# Mutating a helical minibinder against a cyanobacterial sugar permease

The starting design is a 69-residue minibinder that lays two helices against a sugar ABC transporter permease from Cyanophyceae, possibly just one domain of it. All structures and binding effects described here are computed, not measured.

Target sequence: MASESTIRLTIALSSPDSDEQRLEQTTRSLLREIKDLDEVEQASLIAVGEIPEGAKAFGGYLLGVMSVLVKIVNFPAFMNFLSEHLIGKPVELEVEANGKKLKVKASSQQDLMVAIRAAEKFIALV

Starting binder: NEEDEERMAFLQALLAFLQVLLIIIASMKAEARQQGGEDAERFIREMERLERRVRRNMRRVRRMMERLQ

Helix 1 does most of the packing, covering a largely hydrophobic target surface that includes Phe75, Met79, Val104, Leu112 and Phe122. Helix 2 follows the target helix bearing Ile116 and Ile123, where binder Arg53 and Asn57 make polar contacts with target Glu120. Each round mutates the best design so far, the incumbent.

## Round 1: Q19Y+I23L

With Q19Y+I23L, the binder is predicted to grip the target better. Binder Gln19 packs only against target Met79, whereas the tyrosine also reaches Phe75 and Pro76, good partners for an aromatic ring. Binder Leu23 keeps the isoleucine's contacts with target Met79, Leu82 and Ser83 and adds Leu93. Either mutation could supply the gain, and both are carried forward.

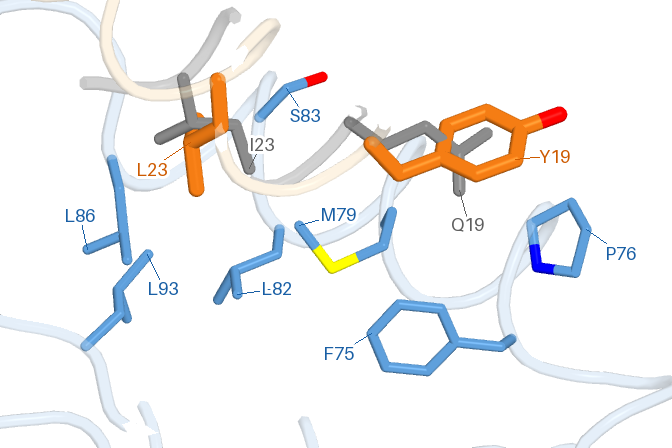
Q19Y and I23L near target Phe75, Pro76, Met79 and Leu93, with old side chains gray, new ones orange and target residues blue. Throughout, dashed lines are the polar contacts of just the one model drawn; the text counts only contacts that most of the models share.

## Round 2: F17V

Introduced into this binder, F17V is a predicted improvement for binding. The valine still meets target Leu102 and Val104 but gives up the ring's contacts with Ala115 and Ala119. Lost contacts do not explain a gain, though a smaller side chain may let the helix seat more comfortably. The mutation joins the incumbent.

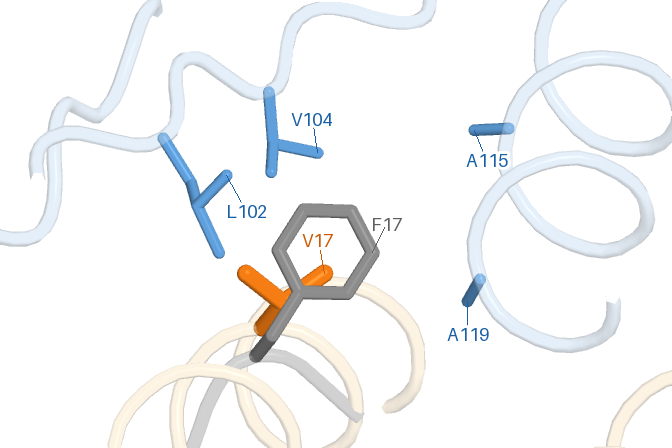
F17V among target Leu102, Val104, Ala115 and Ala119.

## Round 3: Y19Q+S27A

Following Y19Q+S27A, the modelled complex is less stable. Back as glutamine, binder position 19 holds target Phe75 but loses Pro76. Binder Ser27, which in the incumbent hydrogen-bonds to the backbone of target Gly88, becomes an alanine that only grazes Lys89. Either loss could matter, and neither mutation is kept.

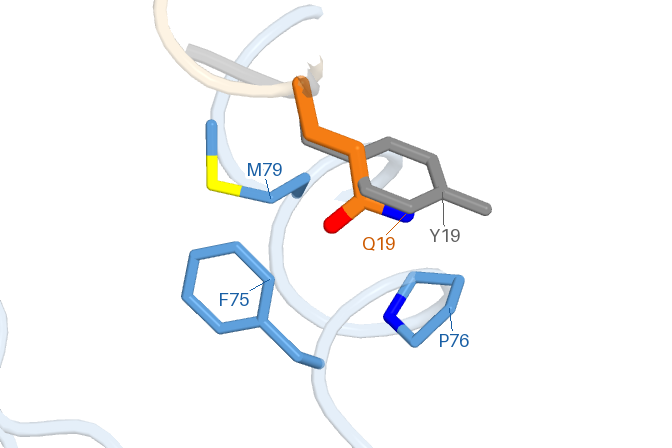
Y19Q beside target Phe75, Pro76 and Met79.

## Round 4: I25M+M28A+F43Y+R53N

The I25M+M28A+F43Y+R53N variant is predicted to be a far worse binder than the incumbent. Trimming binder Met28 removes its packing against target Ser107, Ser108 and Leu112. Binder Asn53 hydrogen-bonds to target Glu120 but lacks the arginine's salt bridge and its contact with Ile116. Contacts at binder positions 25 and 43 hardly change, so I suspect the two shortened side chains, though neither is tested alone.

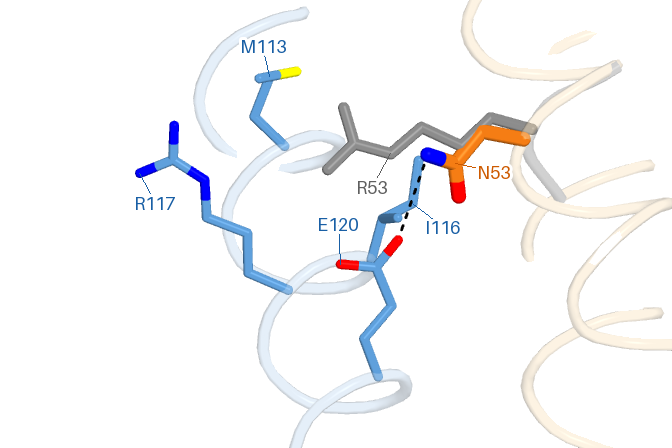
R53N near target Ile116, Arg117 and Glu120.

## Round 5: L23E+M47L

With L23E+M47L, the computed grip on the target is far worse. Binder Glu23 loses target Leu82 and brings a carboxylate into a greasy patch, where shedding water is probably costly. Binder Met47 lies against target Gln109 and Leu112, while its replacement only brushes Leu112. Both may contribute, and the incumbent stands.

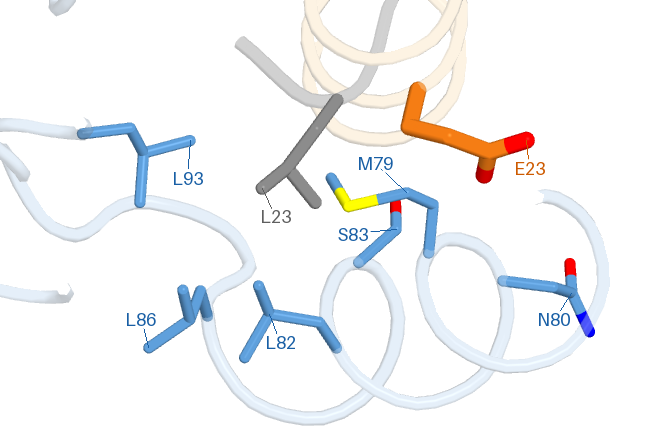
L23E against target Met79, Leu82 and Ser83.

## Round 6: L14F

On its own, L14F is a large setback for predicted binding. Binder Leu14 sits against target Phe122 and Ile123, and the phenylalanine keeps both while adding Ala119. Nearby, binder Leu11 loses target Val126 and binder Phe10 picks up target Lys100. My reading is that the ring is too bulky here and nudges this end of the helix out of place.

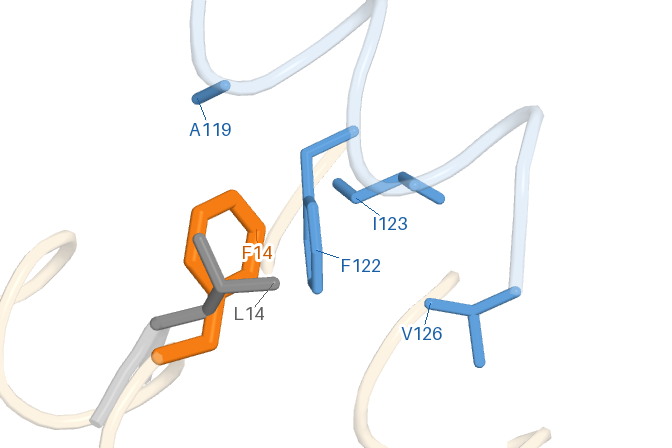
L14F beside target Ala119, Phe122, Ile123 and Val126.

## Round 7: F10W+L14I+L21R+L50F

Following F10W+L14I+L21R+L50F, the complex is predicted to be far less stable. The binder cannot be placed reliably, so there are no new contacts to read. All four original side chains make hydrophobic contacts, with binder Leu21 against target Ala115 and Ile116. Burying an arginine there is an obvious suspect, but the three shape changes could hurt too.

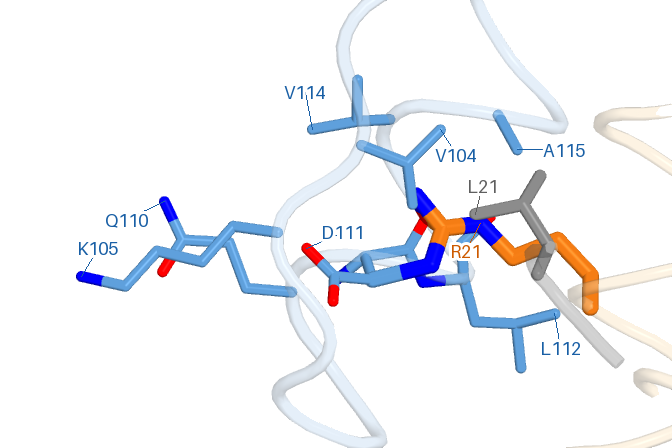
L21R with target Val104, Leu112 and Ala115.

## Round 8: E46H+M47W

The E46H+M47W variant is expected to bind worse than the incumbent. Binder His46 gains a hydrogen bond to target Gln109, and binder Trp47 retains the methionine's partners, Gln109 and Leu112. Locally that looks fine, but binder Leu50 loses target Leu112 and binder Ala30 loses target Ile87. The pair may disturb the surrounding packing, and it is dropped.

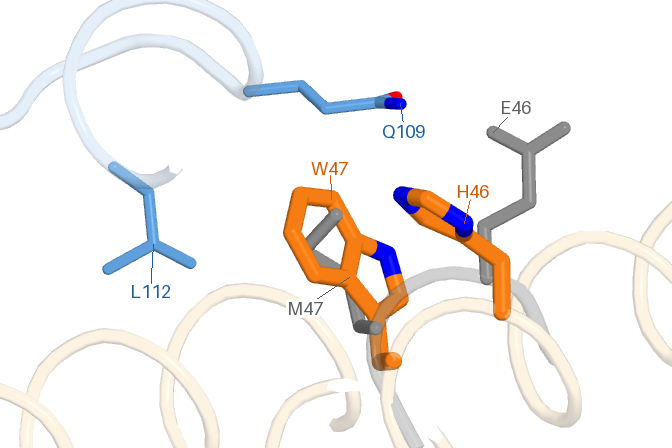
E46H and M47W beside target Gln109 and Leu112.

## Round 9: N57F

With N57F, the binder's predicted hold on the target is far weaker. The ring lies against target Ala119, Glu120 and Ile123, without the asparagine's hydrogen bond to Glu120. Meanwhile binder Leu14, Val61 and Met64 lose target Phe122, Ile123 and Val126, respectively. That spread of losses suggests a bulky group wedging the surfaces apart.

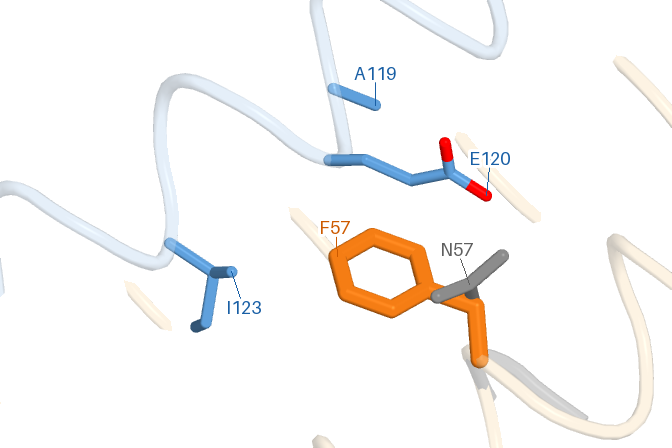
N57F against target Ala119, Glu120 and Ile123.

## Round 10: N57S

At the same position, N57S is a neutral change for computed binding. The serine scarcely reaches target Glu120 and Ile123, while binder Val20 and Leu23 pick up target Val95 and Leu93, respectively. The asparagine's hydrogen bond therefore looks dispensable, which points to size as the trouble with phenylalanine. The incumbent keeps Asn57.

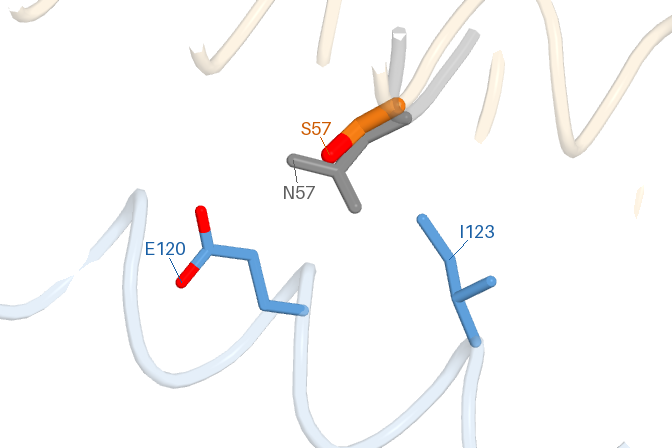
N57S near target Glu120 and Ile123.

## Round 11: V17M+V20F+M28L+R53F

Following V17M+V20F+M28L+R53F, the modelled complex is much less stable, with no trustworthy arrangement to inspect. In the incumbent, binder Val17 and Val20 face target strand residues including Leu93, Leu102 and Val104, so enlarging both may overfill that space. The variant also gives up the charge that pairs with target Glu120 and reshapes binder position 28, leaving the cause unresolved.

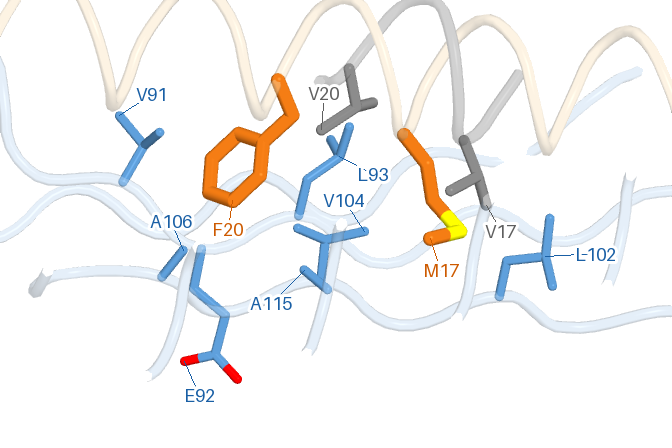
V17M and V20F with target Leu93, Leu102 and Val104.

## Round 12: A16P+F43K+N57S+R67A

The A16P+F43K+N57S+R67A variant is predicted to bind about as well as the incumbent. Proline usually strains a helix, but binder Pro16 keeps target Phe75 and adds Ile7. Binder positions 43 and 67 have little or no target contact before or after, and Ser57 again sits at the edge of reach. Small gains and losses may cancel, and nothing is carried forward.

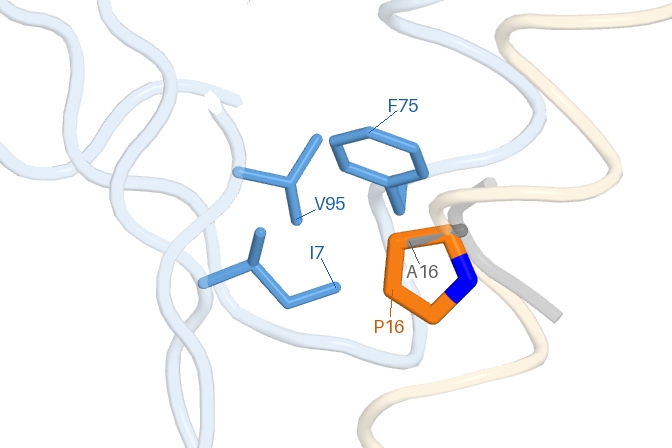
A16P among target Ile7, Phe75 and Val95.

## Round 13: I24V+I25A+S27I+M64K

With I24V+I25A+S27I+M64K, the predicted grip is about the same. Shortening binder positions 24 and 25 withdraws packing from target Leu112. Binder Ile27 trades the serine's hydrogen bond for hydrophobic contact with target Leu86 and Val91, and binder Lys64 adds a hydrogen bond to the backbone of target Val126. These effects may offset one another, and the incumbent stays.

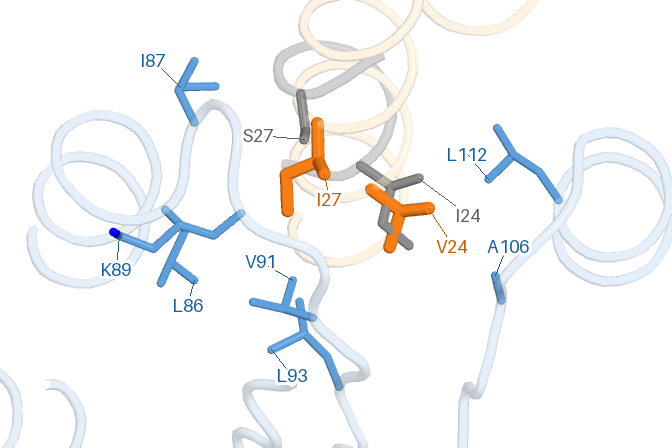
I24V and S27I near target Leu86, Val91, Ala106 and Leu112.

## Round 14: R7K+Q12E+S27I+M64K

Introduced together, R7K+Q12E+S27I+M64K improves predicted binding. Binder Lys7 rests against target Val126, whereas the arginine has no steady partner. Binder position 12 swaps packing against target Ile72 for a hydrogen bond to Ser5. Binder Ile27 again meets target Leu86, and binder Lys64 lies along target Ile123 while bonding to the Val126 backbone. No single mutation can claim the gain, and all four enter the incumbent.

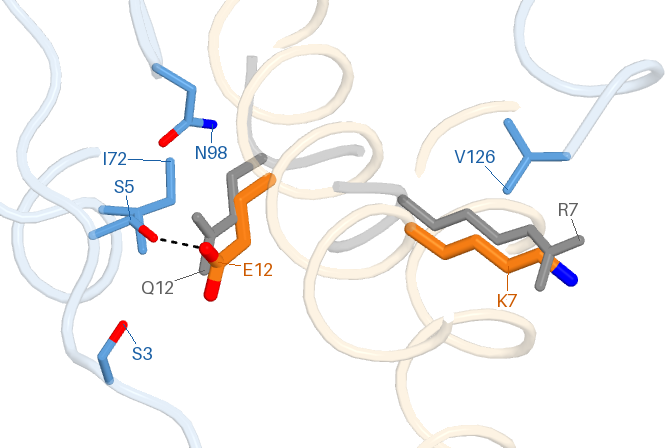
R7K and Q12E with target Ser5, Ile72 and Val126.

## Round 15: V61I

Following V61I, the computed complex is less stable. Valine and isoleucine both sit against target Ile123, so the contacts do not explain the difference. There may simply be no room for another carbon, and the binder keeps Val61.

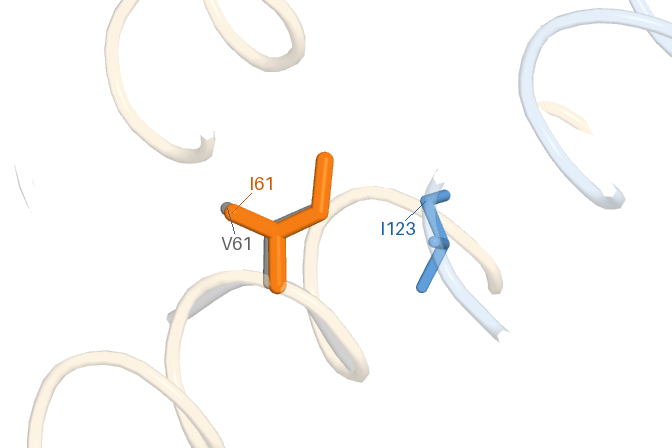
V61I against target Ile123.

## Round 16: M47L

The M47L variant is predicted to be a worse binder than the incumbent. The leucine loses target Gln109 and only skims Leu112, suggesting that methionine's longer, flexible chain fits this edge better. The penalty is smaller than in round 5, which hints that L23E does its own damage there, although the incumbents differ.

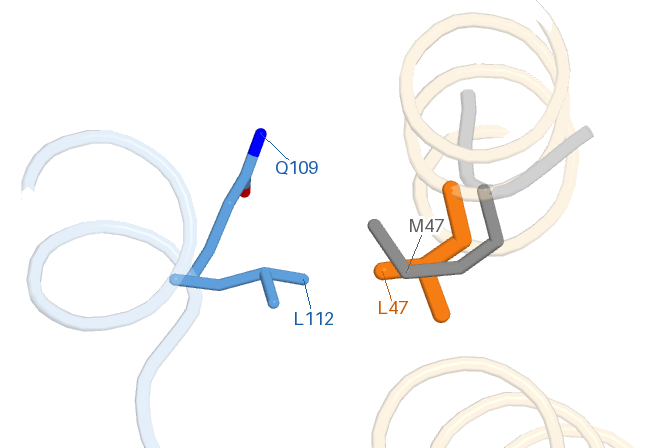
M47L beside target Gln109 and Leu112.

## The resulting design

The best design is the incumbent from round 14, carrying R7K+Q12E+F17V+Q19Y+I23L+S27I+M64K. It is predicted to bind far better than the start, and its interface is modelled with confidence.

Final binder: NEEDEEKMAFLEALLAVLYVLLLIIAIMKAEARQQGGEDAERFIREMERLERRVRRNMRRVRRKMERLQ

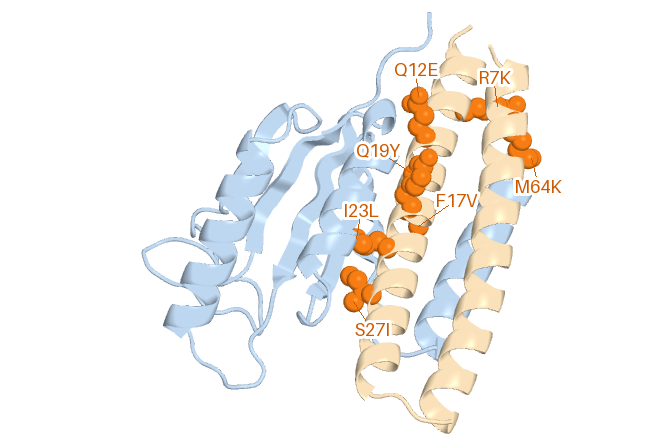
The final complex, with the target pale blue, the binder pale orange and side chains that differ from the start as orange spheres.

## What this target wants from a binder

The predictions favor a helix 1 face of moderately sized aliphatic residues. Single mutations support leucine at binder position 14 and valine at 17, each over phenylalanine. Val20, Leu21, Leu23 and Met28 extend that face, on evidence from combined mutations only. The same caveat applies to binder Tyr19 over target Phe75 and Pro76, and to binder Ile27 against target Leu86.

On helix 2, the models prefer methionine at 47, valine at 61 and a compact residue, asparagine or serine, at 57. Binder Leu50 covers target Ile116, and binder Arg53 seems worth keeping opposite target Glu120. Toward the rim, binder Lys7, Glu12 and Lys64 belong to a favorable combination, while variants with charges at the hydrophobic positions 21 and 23 fare badly. Above all, the predictions argue against extra bulk at binder positions 14, 17, 57 and 61, even when the larger side chain touches more of the target.